# Nanobody mutations against a class I SAM-dependent methyltransferase

The nanobody covered a largely helical surface of its target, a class I SAM-dependent methyltransferase. Hydrophobic side chains lay among polar and charged ones there, with strand and loop residues alongside. Every structure and binding effect described here was predicted by computation, and none was measured.

Target sequence: MSQSQKNSAAPNEKLSFLESLARDVALVLKSLGGSAHQNVVIDCVAAMKRNRGEPVAPDLRNAVVEAFERYSQWFTRPFGEGSMRWALIAEPG

Starting nanobody: EVQLVESGGGLVQPGRSLTLSCAASGFTLNDDFLGWYRQAPGKQRELVAAILGTRLFYIDSVRGRFTISRDNAKNSIYLQMNSLRPEDTALYYCARIDIDDDFQLDLYYWGQGTQVTVSS

Here is the predicted structure of the unmutated complex.
């Protein structure tokens, strides 16, 4: 019910971009032992994107933070609000 | 005074190996993030490999060929580069990022770089 409505209410391209970014973020966190400061994650994701020939937009920081917050099934703040450290709590399928 | 000094670069043929060294002084290497970056002519400086604690990160084009390591007794990090390719040609820098909760991302400490040239 609500899941099918979400799919019909938003452009698939925008959600696909954010999900793809969240998957890269998850890969970085896994490589770094499951948790890291968001600034480390941003720098690693930028390197991954540049290595693949993808552009790195100036708003990458905001997009990574949005991915962390929107994919709360995969990510958490282990030290609570106000902390800039994030942890992987589930791997993307 | 915090200093990072790279060494070990050189001119080598494709397929050969080099080991880069980065000696740190003025701080202990038990910091959150240490990385090797490279800058090819006309390109932006890019992260190649990093250590965070005991965990390692590599970009895909060097995974399996490059190995980053740390020797706390020598206060140094290393980049072992095997199977070198012409596209690895760059000025290589080590860097330390001073990270805390107050957003000090811009406090990178950089070495002066060591040149790696891979050419026939």
């Amino acid at each position: 019910m609500s899941q099918s409505q979400k799919n019909s209410a938003a452009p698939n391209e925008k959600l696909s971009f954010l999900e793809s970014l969240a998957r890269d973020v998850a890969l970085v966190l896994k490589s770094l032992g499951g948790s890291a400061h968001q600034n480390v994650v941003i720098d690693c994701v930028a390197a991954m994107k540049r290595n693949r020939g993808e552009p790195v937009a100036p708003d990458l920081r905001n997009a990574v933070v949005e991915a962390f917050e929107r994919y709360s099934q995969w990510f958490t703040r282990p030290f609570g609000e106000g902390s800039m450290r994030w942890a992987l709590i589930a791997e993307p399928g | 005074e915090v200093q990072l000094v790279e060494s070990g670069g050189g001119l080598v043929q494709p397929g050969r190996s080099l080991t880069l060294s980065c000696a740190a002084s003025g701080f202990t290497l038990n910091d959150d993030f240490l990385g090797w970056y490279r800058q090819a002519p006309g390109k932006q400086r890019e992260l190649v490999a990093a250590i965070l604690g005991t965990r390692l990160f590599y970009i895909d084009s060097v995974r399996g060929r490059f190995t980053i390591s740390r020797d706390n007794a020598k206060n140094s990090i290393y980049l072992q580069m095997n199977s070198l390719r012409p596209e690895d040609t760059a000025l290589y820098y080590c860097a330390r990022i001073d990270i805390d909760d107050d957003f000090q991302l811009d406090l990178y400490y950089w070495g002066q770089g060591t040149q790696v040239t891979v050419s026939s």

Numbering runs sequentially along each chain, without an antibody scheme. At the start, the binder's F33 in CDR1 rested against the target's V40, while CDR2 covered target L32, G33, C44, A47, M48 and N51. From the binder's framework, L47 met target C44, and Y37 and S61 hydrogen-bonded to target D43 and N51, respectively. Each round mutated the current lead, meaning the best design so far, and was compared with it.

## Round 1: F103V

With F103V in CDR3, the nanobody was predicted to bind more tightly, and it became the current lead. Phenylalanine had made no lasting contact with the target, and valine only grazed target M84. The contacts explained little, though a smaller side chain may have been easier for the loop to accommodate.

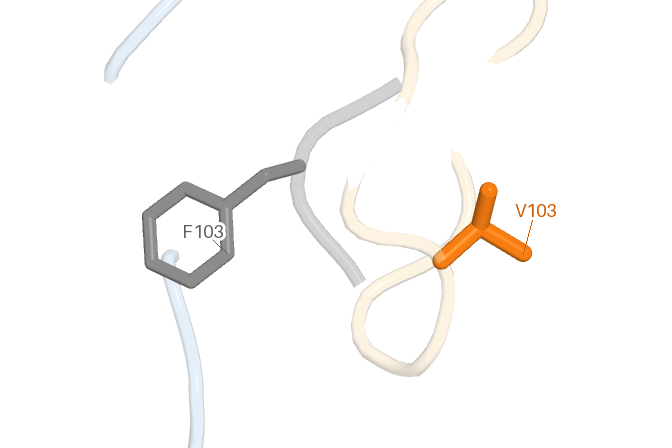
F103V is overlaid with the old side chain in gray and the new in orange; target residues, blue in other close-ups, are too distant to appear. Dashes in these pictures mark polar contacts in a single prediction; the text counts only contacts that most of the models share.

## Round 2: D101N and D106E

The CDR3 mutations D101N and D106E were expected to leave binding about the same, so neither was kept. Position 101 lost faint contacts around target G82 to R85. Binder D106 had hydrogen-bonded to target N39, whereas the longer glutamate merely brushed N39 and R61. That bond may have mattered little, or the two changes may have offset each other.

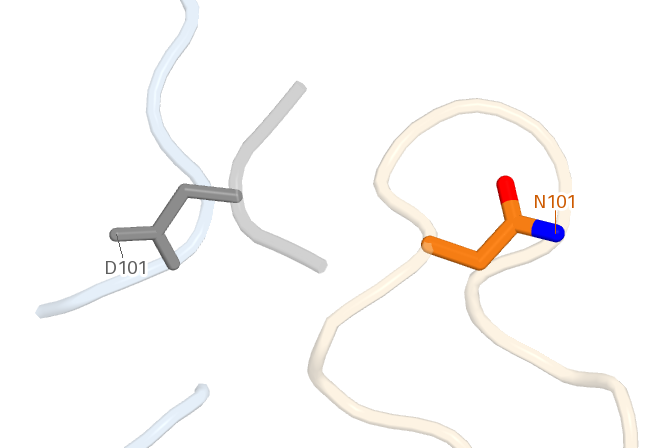
D101N is shown in an overlay, with no target residue near enough to draw.

## Round 3: L52Q, F57L and Y108R

Combining L52Q and F57L in CDR2 with Y108R in CDR3 gave a variant predicted to bind far more weakly, and it was dropped. It could not be placed reliably on the target. In the current lead, L52 had covered target L32, F57 had met C44, A47 and M48, and Y108 had hydrogen-bonded to D43. Disturbing hydrophobic and polar contacts together probably cost too much, but no single mutation could be blamed.

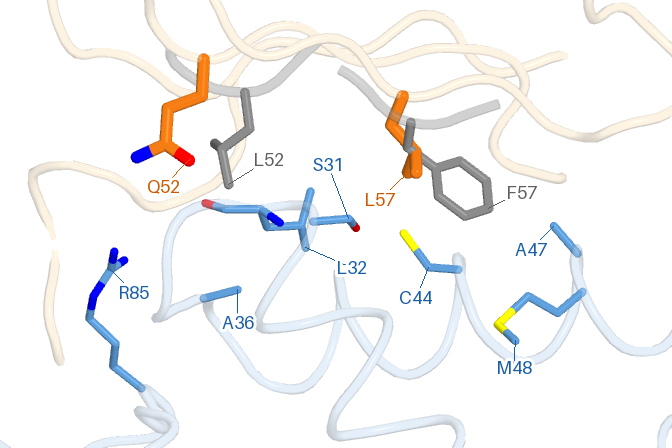
F57L and L52Q appear with target residues including L32, C44, A47 and M48.

## Round 4: R55L and D98N

R55L in CDR2 and D98N in CDR3 were together expected to hurt greatly, and the current lead stood. Binder R55 had lain against target L32 and G33, while D98 had no stable partner on the target. The variant yielded no trustworthy bound structure, so the cause remained unclear.

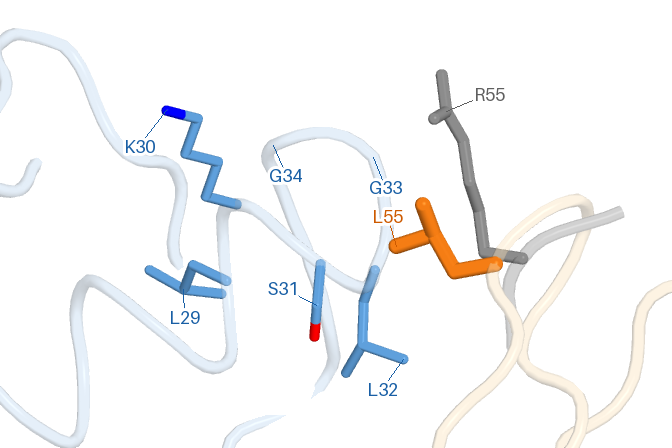
R55L is laid onto the earlier pose, beside target residues L29 to G34.

## Round 5: R55H and D106T

The variant carrying R55H and D106T was predicted to bind far more tightly and became the current lead. Histidine kept the contacts with target L32 and G33, and threonine still hydrogen-bonded to target N39. Binder Y108 gained packing against target D43, while L47 lost it. Both mutations replaced charged side chains with largely neutral ones, which may have lowered the cost of shedding water beside uncharged partners. Their separate contributions were unresolved.

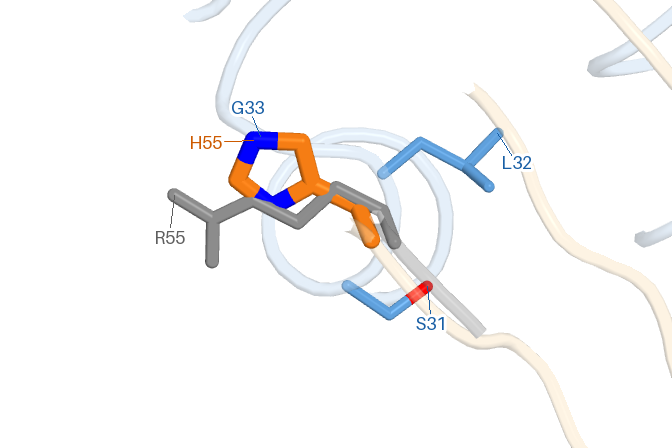
R55H is shown next to target S31, L32 and G33.

## Round 6: L105E

L105E in CDR3 was expected to make a weaker binder and was not kept. Leucine had no persistent target contact, and glutamate only skimmed target N39. Binder D101, V103 and Q104 gained backbone hydrogen bonds to target M84, H37 and N39, respectively, while Y108 lost its packing against D43. Added hydrogen bonds thus did not guarantee a better prediction.

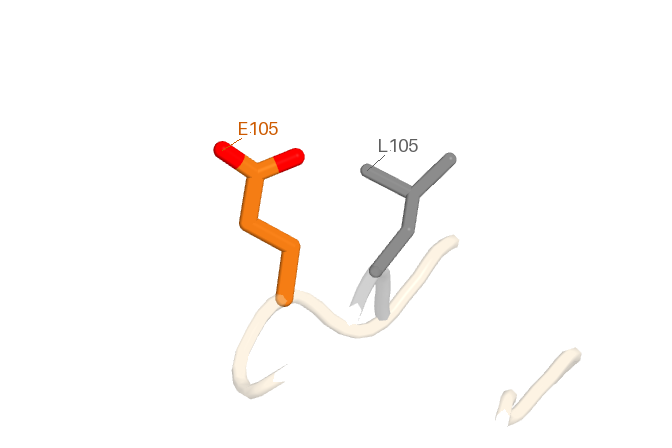
L105E is shown with no target residue close enough to draw.

## Round 7: H55R and Q104E

With H55R and Q104E, the nanobody was predicted to bind far more weakly, and both were discarded. Arginine touched the same target residues as histidine, L32 and G33. In CDR3, E104 stayed against target M84 and added a salt bridge to R61, but binder Y108 lost its packing against D43. The result fitted a preference for histidine at 55, although the glutamate could also have been responsible.

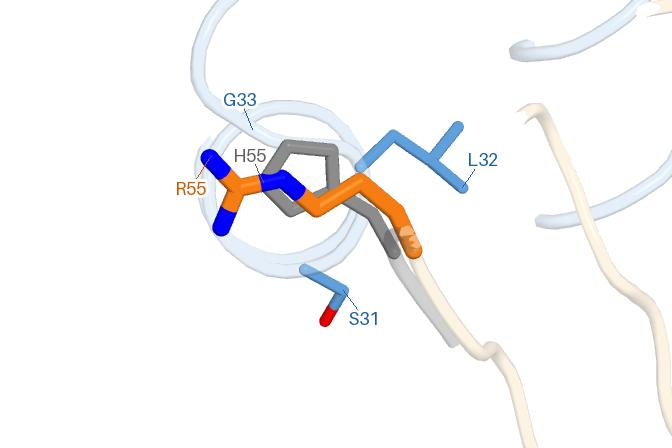
H55R appears alongside target S31, L32 and G33.

## Round 8: V103F

Restoring phenylalanine through V103F was expected to hurt, so valine stayed. Neither side chain held a steady contact with the target, but binder Y108 again lost its packing against target D43. This agreed with round 1 and suggested that the bulky ring acted indirectly, perhaps through the shape of CDR3.

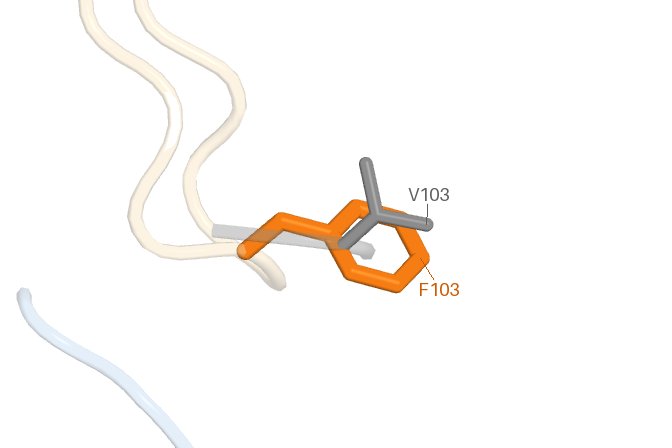
V103F is drawn without target residues, as none lies close enough.

## Round 9: I97V, V103D and L105E

Together, the CDR3 mutations I97V, V103D and L105E were expected to give a stronger binder, which became the current lead. V97 settled against target V40, where isoleucine had only grazed D43. Unlike the valine before it, D103 engaged the target: it formed a salt bridge with R85, lay against S83 and R85, and made backbone hydrogen bonds with H37 and M84. E105 just brushed target H37.

Elsewhere, binder D101 gave up its own salt bridge to R85. Binder F33 reached target L32, L47 regained D43, and Q104 added a backbone hydrogen bond to H37. An aspartate well placed beside the positive R85 was a plausible source of the gain, but no variant isolated it.

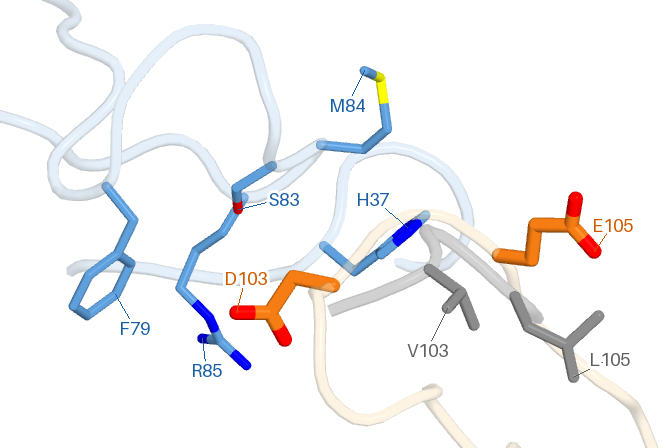
V103D and L105E are shown in an overlay with target H37, F79, S83, M84 and R85.

## Round 10: I59L and T106V

The pair I59L in CDR2 and T106V in CDR3 was expected to hurt and was set aside. Leucine kept isoleucine's contacts with target A47 and N51. Valine still lay against target H37 and N39, but lacked the hydroxyl through which threonine could bond to N39. Binder D60 also lost a backbone hydrogen bond to target N51. Either mutation could therefore have carried a cost, despite the similar sizes of old and new residues.

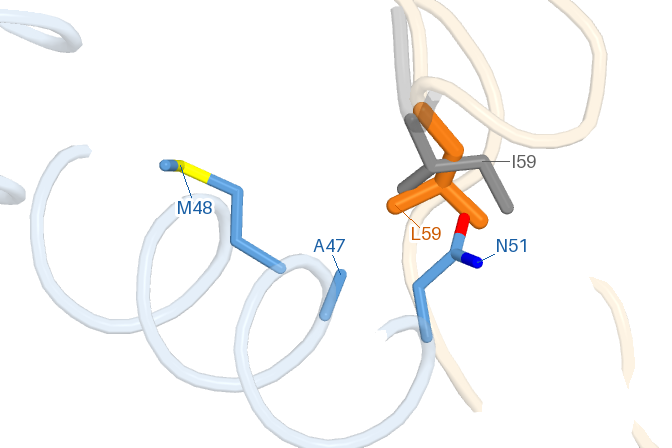
I59L is shown with target A47, M48 and N51.

## Round 11: F57I, I59V and D103M

A variant with F57I, I59V and D103M was predicted to bind far more weakly and was rejected. No dependable bound arrangement emerged. The mutations shrank the side chains that had covered target C44, M48, A47 and N51, and removed the charge that had paired with R85. Weakening both CDR2 and CDR3 contacts was a likely explanation.

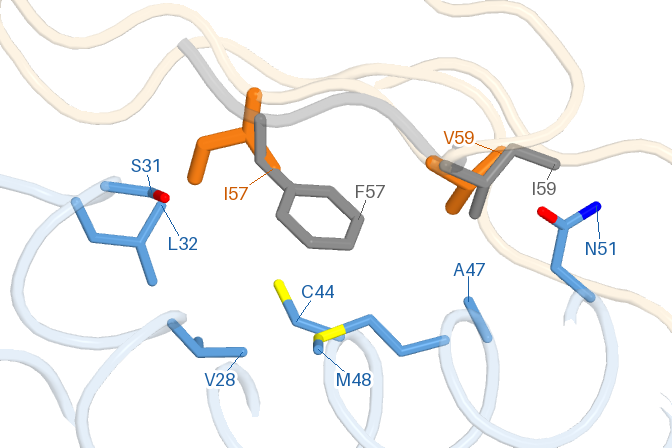
F57I and I59V are laid onto the earlier pose, near target residues including C44, A47, M48 and N51.

## Round 12: F57L

On its own, F57L was expected to produce a weaker binder, and phenylalanine was retained. The ring had rested on target C44 and M48. Leucine kept C44 and reached V28, S31 and L32, but left M48. Binder L47 and Y108 also lost packing against target D43, as did V97 against V40. The branched side chain may have seated the binder less well on the helices.

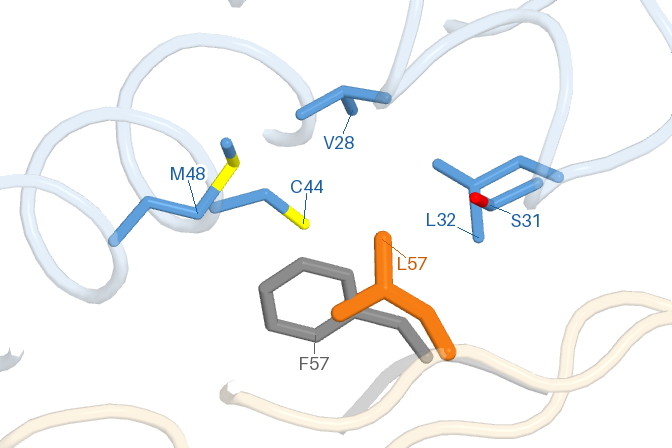
F57L appears among target V28, S31, L32, C44 and M48.

## Round 13: L52F and D102T

After L52F in CDR2 and D102T in CDR3, the nanobody was predicted to bind more weakly, leaving the current lead unchanged. Phenylalanine met target L32 just as leucine had, while threonine lost aspartate's faint contacts with target G82 and S83. Binder F33 parted from target L32, V97 parted from V40, and Q104 lost its bond to H37. The larger ring may have crowded its neighbors, though an effect of D102T could not be excluded.

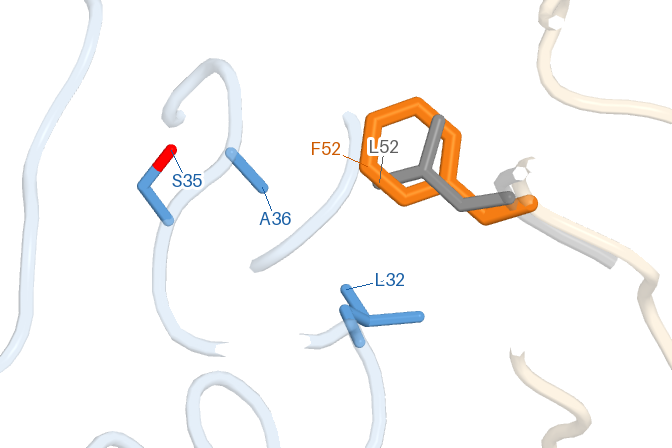
L52F is shown beside target L32, S35 and A36.

## Round 14: Q104E

Q104E alone was expected to hurt and was not carried forward. Glutamine had hydrogen-bonded to the backbone of target G82 and, through its own backbone, to H37. Glutamate instead made a backbone bond to target N39, while binder D103 and T106 lost their bonds to M84 and N39. A carboxylate cannot donate a hydrogen bond as an amide can, which may have unsettled the loop. This mutation might also have contributed in round 7.

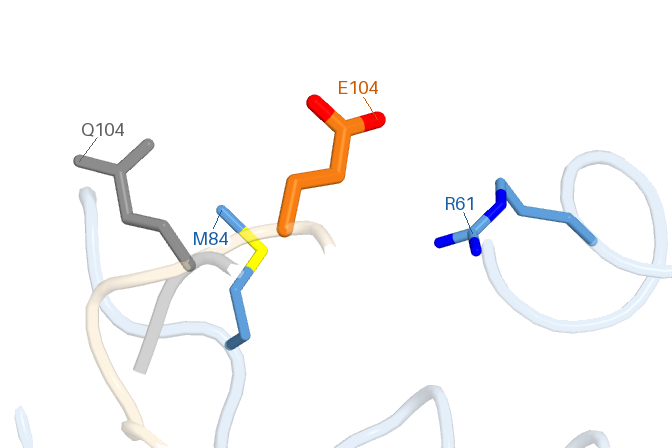
Q104E is shown in an overlay with target R61 and M84.

## Round 15: F57M

The F57M variant was expected to be a far weaker binder and was dropped. Methionine preserved the contacts with target C44 and M48 and added S31, while binder L47 and V97 lost their packing against target D43 and V40. These shifts did not readily explain so large an effect. Taken with F57L, the result suggested that the flat, rigid ring mattered beyond simple hydrophobicity.

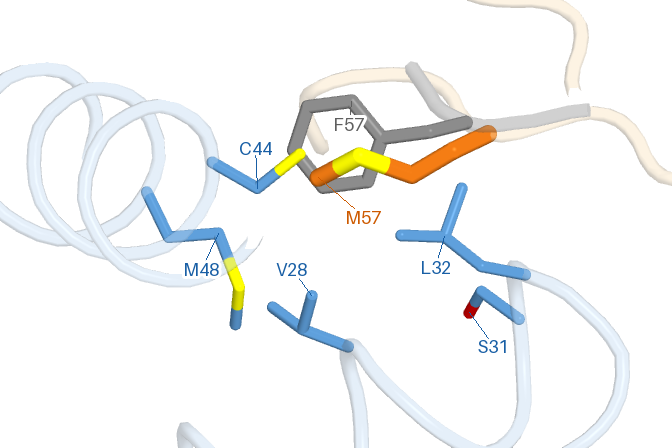
F57M is drawn with target V28, S31, L32, C44 and M48.

## Round 16: F33W and D102Q

With F33W in CDR1 and D102Q in CDR3, the design was predicted to bind more weakly, and neither was adopted. Tryptophan covered the same target residues as phenylalanine, L32, V40 and C44, while glutamine lost the light contacts with G82 and S83. Binder V97 left target V40, and D103 lost its salt bridge to R85. Extra bulk at 33 or an altered CDR3 could each have caused this.

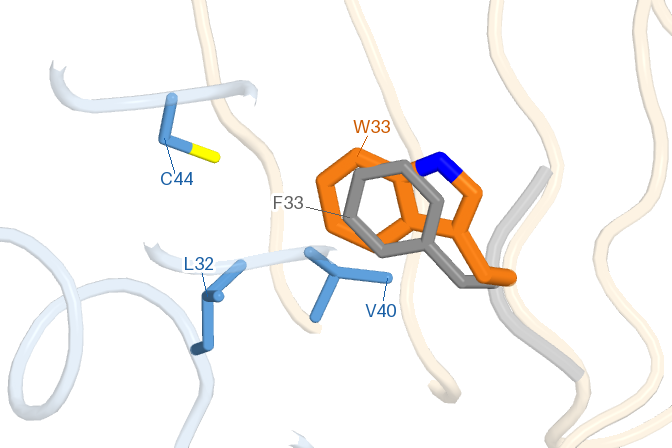
F33W appears with target L32, V40 and C44.

## The final design

The best design overall came from round 9 and was predicted to bind far more tightly than the start, with a confidently modelled interface. It differed from the start by R55H, I97V, F103D, L105E and D106T.

Final nanobody: EVQLVESGGGLVQPGRSLTLSCAASGFTLNDDFLGWYRQAPGKQRELVAAILGTHLFYIDSVRGRFTISRDNAKNSIYLQMNSLRPEDTALYYCARVDIDDDDQETLYYWGQGTQVTVSS

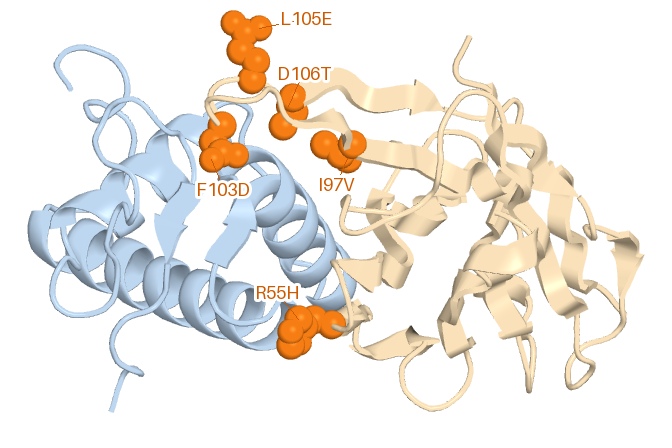
The whole complex is shown with the target in pale blue, the binder in pale orange and side chains that differ from the start as orange spheres.

## What this target wants from a binder

The predictions favored hydrophobic cover for the target's L32, V40, C44, A47 and M48, supplied by binder F33, L47, L52, F57, I59 and V97. The evidence was clearest at 57, where phenylalanine outranked both leucine and methionine. Around this patch, binder Y37 and Y108 hydrogen-bonded to target D43, Q44 to R50, and D60 and S61 to N51.

In CDR3, the favored design offered polar partners: an aspartate at 103 for target R85, a neutral amide at 104 for G82, and a small hydroxyl side chain at 106 for N39. Support for D103, T106, V97 and CDR2's H55 came only from combined mutations.

The predictions argued against phenylalanine at binder position 103, glutamate at 104 and loss of the ring at 57. Less certainly, they disfavored larger residues at 33 and 52, or replacement of D102. L105E was expected to hurt alone yet belonged to a favored combination, so its value had to be judged together with the rest of the loop.